The target was an NTR domain-containing protein.

Target sequence: MFFSNIAVNGIVHDIDVLRRGIRLITLMVSSDGFYKMSRLYVTPDSFFFKVRLLVLDTYKCSKPCPDIKLGTRYIIMGQIYHRRRHLPSDLLNLLGGKLKPGDGILRSNSYVKRYNKRRHQKALEATRSRCR

Starting minibinder sequence: SIYDIIRMMSKKDREEAREIVLSKVKAGKSSAQIMDAVGISIHRALGMDKQEILFAFVNFLKAVKNGEASIDDVLKVLGEN

Structure prediction before any mutation:
């Protein structure tokens, strides 16, 4: 279940629909909302962080797709984008540079759930056990 | 709301926050950058949970994006007696 390079909880601030089945979302994450601490070093004196996530709903997805709504808080786990990931050229053209190294990628089977305390505790336990 | 949270701060804390906001407005900072500083001020003054501040922050920034609010609204509340 958990093999992501990014694991956070945050509130959906913006959804940019680039094409059917392709969204670029922005989460607002407080400093204590990162489950994998290796990514908190971007701006150490900031109170809130913007986390950009490219959502690929199985590319031309019909259903089911993750239900992601503005203003709602989610626990999200996904893959980190870096330049060595070879995205299809038509997707790269569509993005026009909007996706930068360090941003996330979500697919239709990525973990996206509304926040609650039980899910939060499970996410903490999962990340803590990997640090052994 | 962010306004209700600000009204919970003492007058002294609101005046200090207001000076920080004015400085950042003069420096050309974005609404998000300015509200980051407001969030720090609220947390220091009230000890309020960061997630509750975050909800108010996001709602305010959404209102700014929609043209329904601005930093001037925050400055007004910071300046109340």
């Amino acid at each position: 279940m958990f093999f992501s390079n990014i694991a956070v909880n945050g509130i959906v601030h913006d959804i940019d629909v680039l094409r059917r089945g392709i969204r670029l979302i922005t989460l607002m994450v407080s400093s204590d909302g990162f489950y994998k601490m290796s990514r908190l070093y971007v701006t150490p004196d900031s109170f809130f962080f913007k986390v950009r996530l490219l959502v690929l709903d199985t590319y031309k997805c019909s259903k089911p797709c993750p239900d992601i709504k503005l203003g709602t808080r989610y626990i999200i786990m996904g893959q980190i984008y870096h330049r060595r990931r070879h995205l299809p050229s038509d997707l790269l053209n569509l993005l026009g540079g909007k996706l930068k190294p360090g941003d996330g990628i979500l697919r239709s089977n990525s973990y996206v759930k509304r926040y609650n305390k039980r899910r939060h505790q499970k996410a903490l336990e999962a990340t803590r056990s990997r640090c052994r | 709301s962010i306004y209700d949270i600000i009204r919970m701060m003492s007058k002294k804390d609101r005046e200090e926050a207001r000076e920080i906001v004015l400085s950042k407005v003069k420096a050309g900072k974005s609404s998000a950058q300015i509200m980051d500083a407001v969030g720090i001020s609220i947390h220091r003054a009230l000890g309020m949970d960061k997630q509750e501040i975050l909800f108010a922050f996001v709602n305010f920034l959404k209102a700014v994006k929609n043209g329904e609010a601005s930093i001037d609204d925050v400055l007004k509340v910071l300046g109340e007696n």

All structures and binding effects were predicted by evaluating modelled interfaces, not measured.

## Variant 1

Computationally, the binder carrying Lys50Pro + Phe57Ile bound less well than the starting design, which remained the parent sequence. In binder helix 4, Lys50 had hydrogen-bonded to target Ser31 and touched Asp32 and Phe47, while Phe57 had rested against target Phe48. The variant could not be placed reliably. Proline may have strained the helix, but its effect was not isolated.

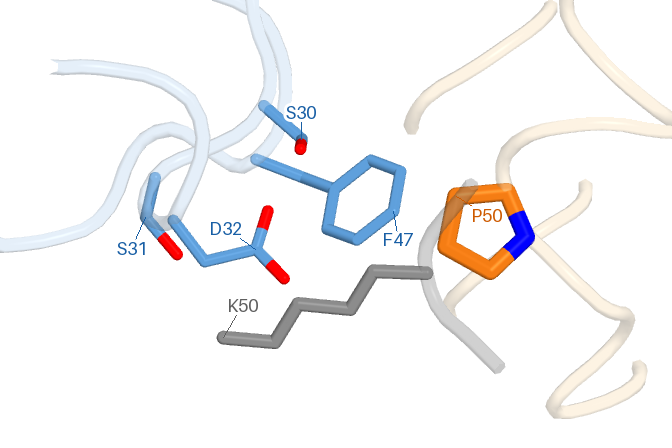
Lys50Pro near target Ser31, Asp32 and Phe47, with the old side chain gray, the new one orange and target residues blue. Here and below, any dashes link polar atoms that lie close in one sampled model; some don't hold up in repeat predictions, and the text doesn't count them.

## Variant 2

Phe57Asp + Val58Ala made predicted binding worse. Binder Phe57 had met target Phe48, and Val58 had covered target Ile11 and Met28. No dependable pose emerged, but a carboxylate and a lone methyl group were probably poor replacements on this hydrophobic surface.

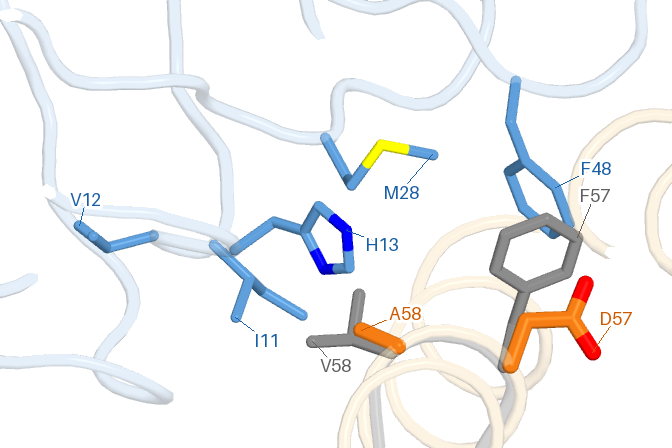
Phe57Asp + Val58Ala laid onto the parent pose, near target Ile11, Met28 and Phe48.

## Variant 3

The Asp36Ser + Ile40Asn form was predicted to grip the target less tightly. In binder helix 3, Asp36 had hydrogen-bonded to the target backbone at Phe47 and Phe48, while Ile40 had grazed target Asp45 and Phe47. Serine may have been too short to keep those bonds, although the variant's placement was too uncertain to tell.

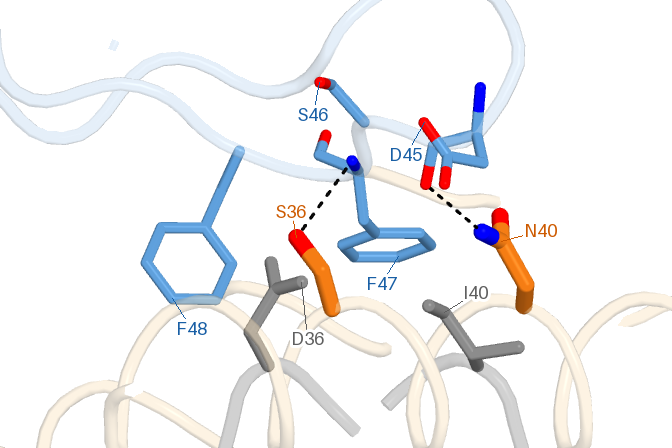
Asp36Ser + Ile40Asn beside target Asp45, Ser46, Phe47 and Phe48.

## Variant 4

With Lys50His + Phe55Ile installed, the design was expected to be an inferior binder. The substitutions removed the lysine that bonded to target Ser31 and the ring that lay against target Ile11 and Arg73. Without a trustworthy pose, the contacts could not explain the loss.

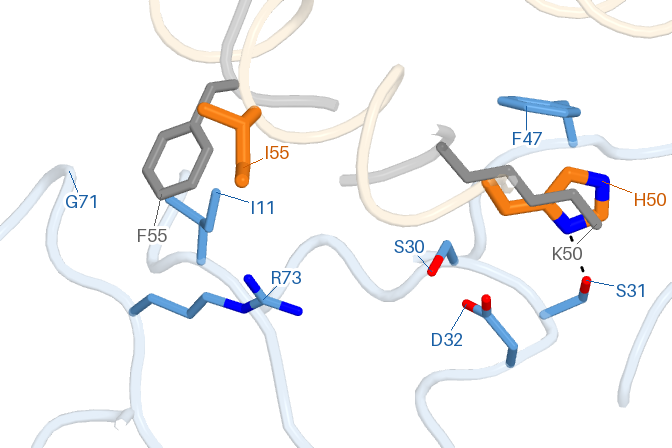
Lys50His + Phe55Ile near target Ile11, Ser31, Phe47 and Arg73.

## Variant 5

In the models, the binder carrying His43Phe + Val58Trp compared unfavorably with the parent sequence. Binder His43 had only brushed target Phe47, whereas Val58 had sat against target Ile11 and Met28. Tryptophan was plausibly too bulky there, though no reliable complex was available to show it.

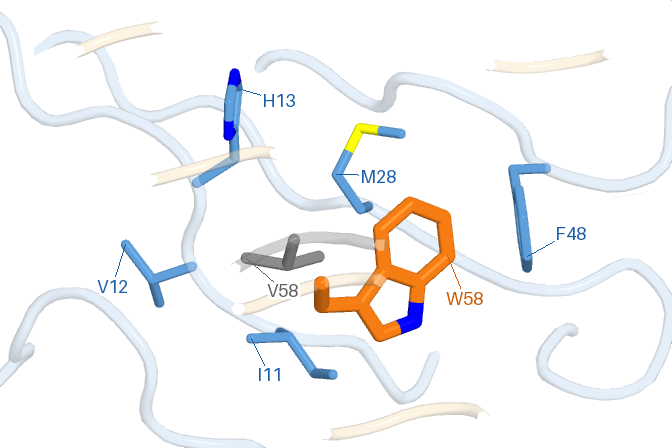
Val58Trp laid onto the parent pose, near target Ile11, His13 and Met28.

## Variant 6

Ile40Tyr + Lys65Phe weakened computed binding. Both original side chains had made only glancing contacts, Ile40 with target Asp45 and Phe47, and Lys65 with target Asp14. Aromatic rings may have suited these partly acidic surroundings poorly, but the binding geometry was unresolved.

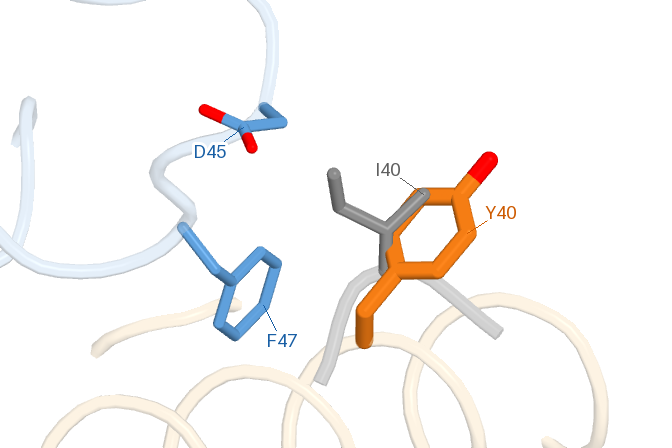
Ile40Tyr beside target Asp45 and Phe47.

## Variant 7

The Phe55Gln + Lys62Ile form was predicted to grip the target far more tightly and became the parent sequence. Binder Gln55 kept the old ring's contact with target Ile11, gave up Arg73 and added a hydrogen bond to the Gly71 backbone. Binder Lys62 had lacked a steady partner, but Ile62 settled against target Leu70. Binder Val58 also gained contact with target His13.

An amide can satisfy exposed backbone, and isoleucine can shield a leucine from water, so either substitution or both could have driven the gain.

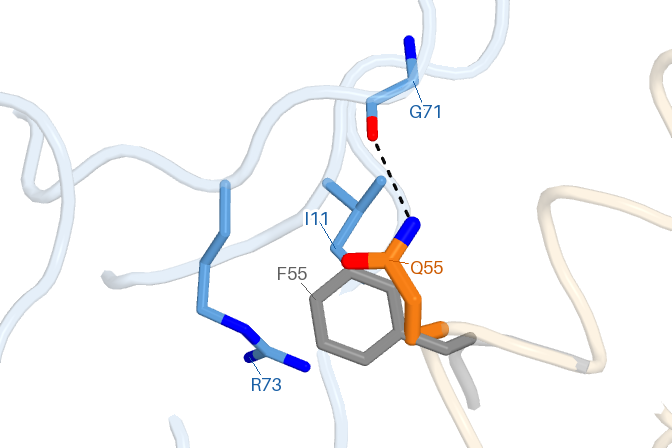
Phe55Gln beside target Ile11, Gly71 and Arg73.

## Variant 8

With Phe57Trp + Asn66Arg installed, the design was modelled as a superior binder, and both substitutions were carried forward. In the parent, Phe57 had touched target Met28 and Phe48, while Trp57 met only Phe48. Arg66 just reached target Leu70, whereas Asn66 had made no consistent contact.

Elsewhere, binder Leu61 picked up target His13, and binder Asp49 no longer sat close to target Asp32, possibly easing repulsion. However, binder Lys50 lost contact with target Asp32, and a backbone hydrogen bond between binder Gln51 and target Arg73 disappeared. These mixed changes did not clearly explain the improvement.

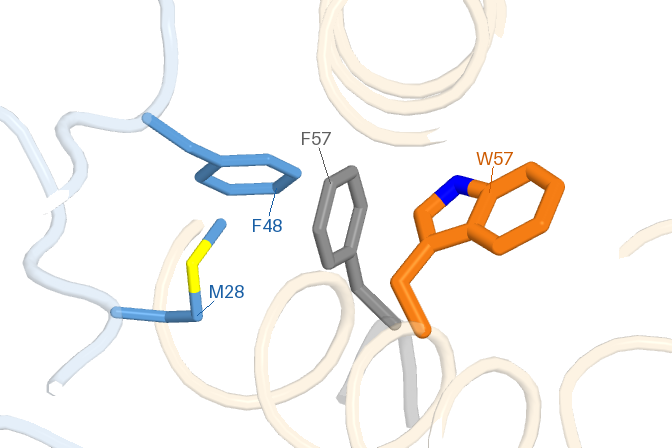
Phe57Trp beside target Met28 and Phe48.

## Variant 9

Computationally, the binder carrying Ile40Met + Val58Ser bound far less well than the parent sequence. Met40 touched target Phe47 as isoleucine had. Val58 had spanned target Ile11, His13 and Met28, but Ser58 reached only Ile11. Leaving a small polar group on this largely nonpolar patch seemed the likelier cause.

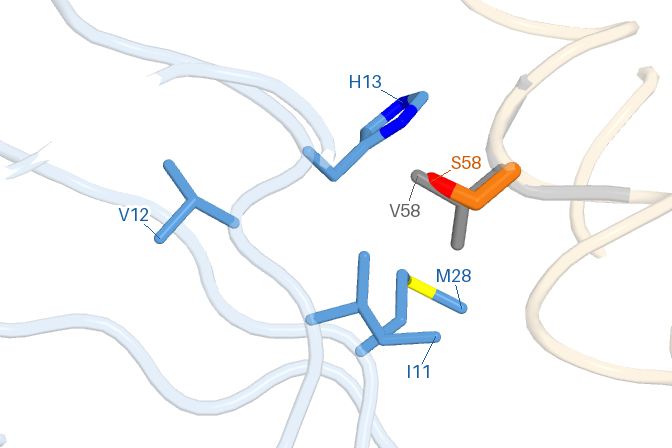
Val58Ser beside target Ile11, His13 and Met28.

## Variant 10

Ile40Lys + Leu61Tyr improved predicted binding, giving a new parent sequence. Binder Ile40 had contacted only target Phe47. Lys40 lay along both Ser46 and Phe47 and hydrogen-bonded to the Asp45 backbone, suggesting that a long chain with a donor at its tip suited this target loop. Tyr61 kept leucine's contact with target His13.

Binder Ala32 also gained target Met28, and binder Lys65 bonded to the target His13 backbone, while binder Asp36 lost its packing against target Phe47. Neither substitution was tested alone.

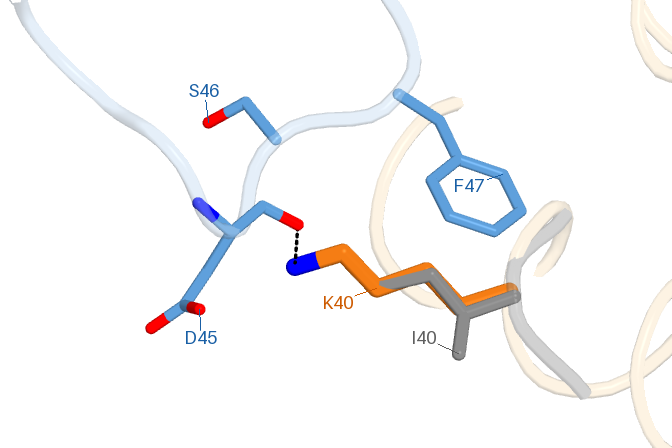
Ile40Lys beside target Asp45, Ser46 and Phe47.

## Variant 11

The Leu54Gln + Lys65Asn form was predicted to hold the target far less tightly. Binder Leu54 had nestled among target Ile11, Met28, Val29, Ser30 and Phe48. Binder Lys65 had formed a salt bridge with target Asp14 and a hydrogen bond to the His13 backbone. No credible pose was found, but burying an amide and removing the positive charge could each have been costly.

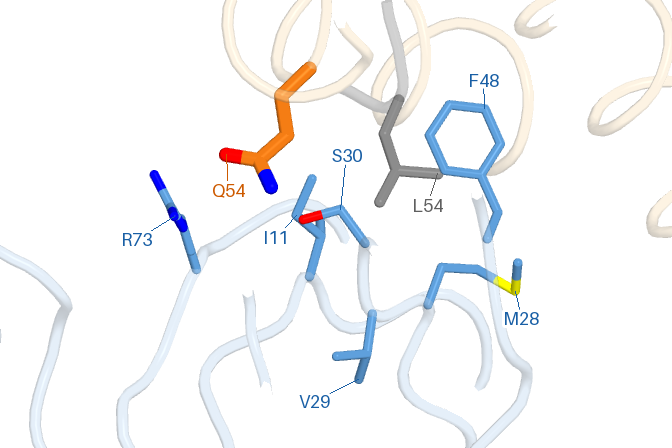
Leu54Gln laid onto the parent pose, among target Ile11, Met28, Val29, Ser30 and Phe48.

## Variant 12

With Gln51Glu + Ile53Tyr installed, the design was expected to be a much poorer binder. Gln51 had hydrogen-bonded to target Ser30 and Arg73. Glu51 stayed against Arg73 but traded those bonds for one to target Tyr115. Tyr53 added target Phe47 to isoleucine's Phe48 contact. Meanwhile, binder Ala32 and Met35 lost target Met28, and binder Lys40 lost target Ser46.

Glutamate lacks glutamine's side-chain donor, which may have mattered more than charge attraction to the arginine. The larger tyrosine may also have nudged helix 3 away.

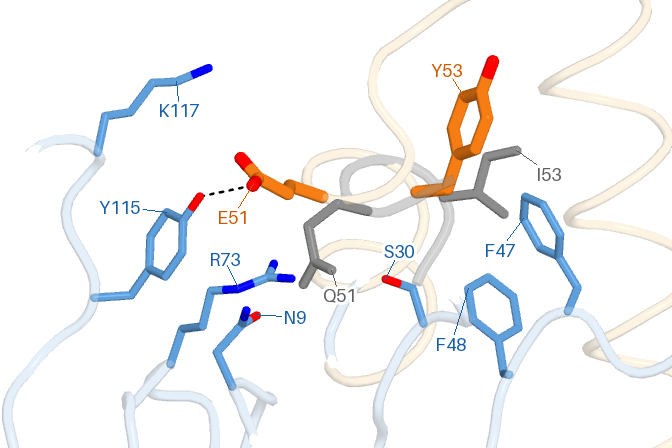
Gln51Glu + Ile53Tyr near target Ser30, Phe47, Phe48, Arg73 and Tyr115.

## Variant 13

In the models, the binder carrying Lys50Arg + Leu54Phe bound less favorably than the parent sequence. Arg50 found no stable partner, forfeiting lysine's contacts with target Ser31 and Phe47. Phe54 kept leucine's neighbors and added target Phe47. Binder Met48 and Trp57 also gained contacts with target phenylalanines, but binder Ala32 and Met35 lost target Met28, and binder Asp36 lost target Ser46. The extra aromatic packing apparently did not cover the losses.

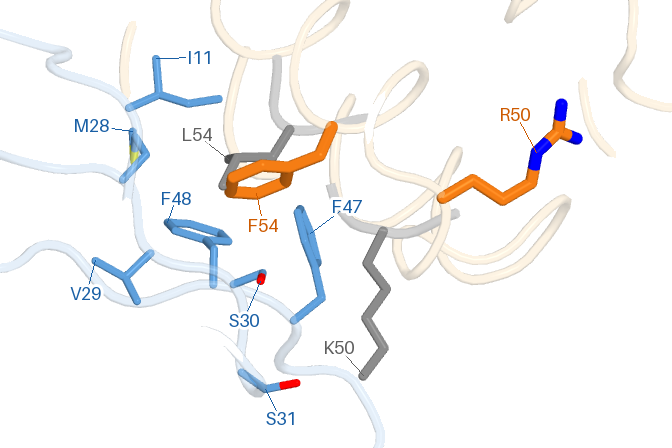
Lys50Arg + Leu54Phe near target Ile11, Met28, Ser31, Phe47 and Phe48.

## Variant 14

Leu54Phe + Gln55Met made computed binding far worse. The binder shifted, taking Phe54 out of the leucine's pocket and onto target Phe34, Met37 and Val42. Met55 merely skimmed target Ser31, Phe34 and Met37, without glutamine's Ile11 contact or Gly71 bond. Helix 3 also lost contacts with target Met28 and Ser46. Added bulk and a missing polar anchor may together have dislodged the binder.

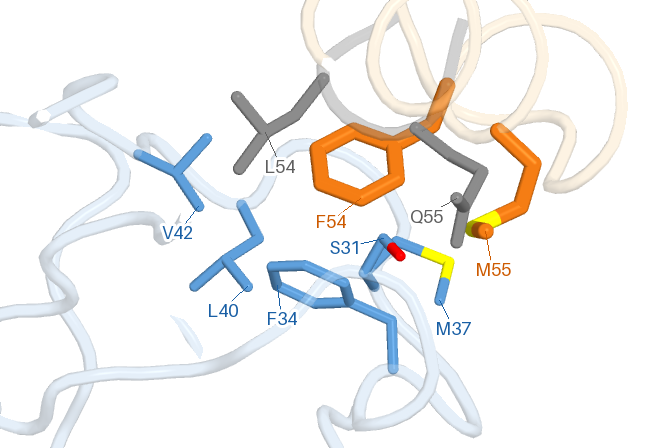
Leu54Phe + Gln55Met near target Ser31, Phe34, Met37 and Val42, with the parent binder laid onto the new pose.

## Variant 15

The Val58Ala + Ile62Phe form had a far weaker predicted grip. Like serine before it, Ala58 retained target Ile11 but lost His13 and Met28. Phe62 reached beyond target Leu70 to His13 and Gly71. Binder Trp57 gained target Met28, but binder Ala32 and Met35 lost it, and binder Ile53 lost target Phe48. A larger residue nearby seemingly could not replace valine's fit.

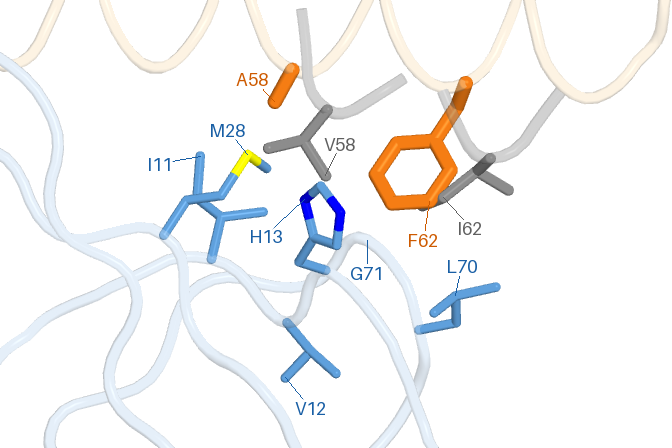
Val58Ala + Ile62Phe near target Ile11, His13, Met28, Leu70 and Gly71.

## Variant 16

With Lys40Asn + Lys50Pro installed, the design was predicted to be a greatly inferior binder. Both new residues still touched target Phe47, but the lysines' hydrogen bonds to the target's Asp45 backbone and Ser31 were gone. Helix 3 contacts rearranged, and binder Asp49 again approached the like-charged target Asp32. Lost bonds, repulsion and proline's helix strain could all have contributed.

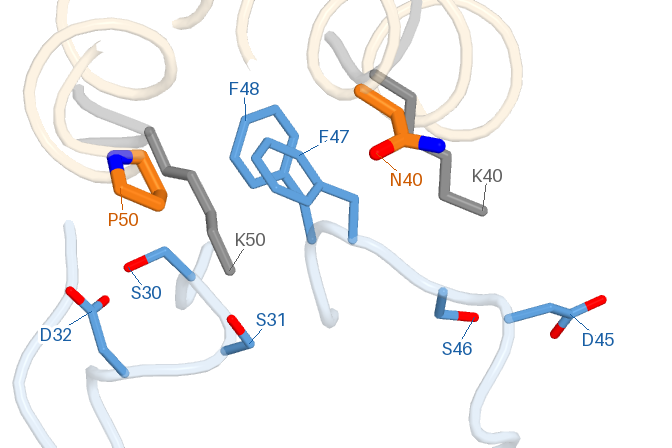
Lys40Asn + Lys50Pro near target Ser31, Asp32, Asp45 and Phe47.

## Variant 17

Computationally, the binder carrying Asp36Met + Leu54Phe bound much less favorably than the parent sequence. Its placement was uncertain, but methionine's side chain was unlikely to reproduce aspartate's bonds to the target backbone at Phe47 and Phe48. Phenylalanine may also have crowded the leucine's pocket: every variant containing Leu54Phe fared worse, although always with a second substitution.

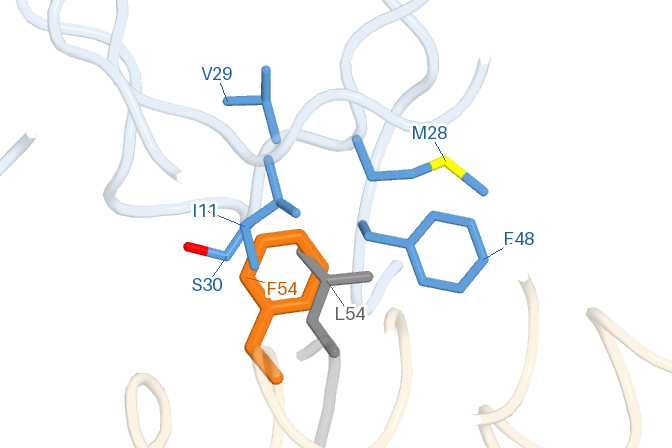
Leu54Phe among target Ile11, Met28, Val29, Ser30 and Phe48.

## What the predictions favored

Variant 10 was the best overall and was predicted to bind far better than the start. It carried Ile40Lys + Phe55Gln + Phe57Trp + Leu61Tyr + Lys62Ile + Asn66Arg.

Final sequence: SIYDIIRMMSKKDREEAREIVLSKVKAGKSSAQIMDAVGKSIHRALGMDKQEILQAWVNFYIAVKRGEASIDDVLKVLGEN

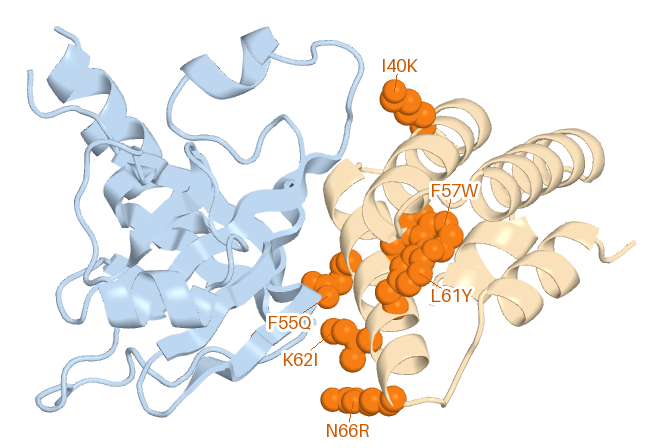
The whole final complex, with the target pale blue, the binder pale orange and side chains that differ from the start as orange spheres.

The predictions favored medium-sized aliphatic side chains on binder helix 4, with Leu54 and Val58 covering the target strands around Ile11 and Met28. Binder Ile53, Tyr61 and Ile62 extended that surface to target Phe48, His13 and Leu70, respectively.

Around this core, they favored polar side chains with the reach to make specific bonds. On helix 3, Asp36 and Lys40 held the target backbone between Asp45 and Phe48. On helix 4, Lys50 paired with target Ser31, Gln51 with target Ser30 and Arg73, Gln55 with target Gly71, and Lys65 with target His13 and Asp14.

Because substitutions came in pairs, preferences at single positions remained inferences. The predictions argued against small, polar or very bulky residues at binder position 58, glutamine or phenylalanine at 54, proline at 50, and giving up the surrounding hydrogen bonds for extra hydrophobic contact.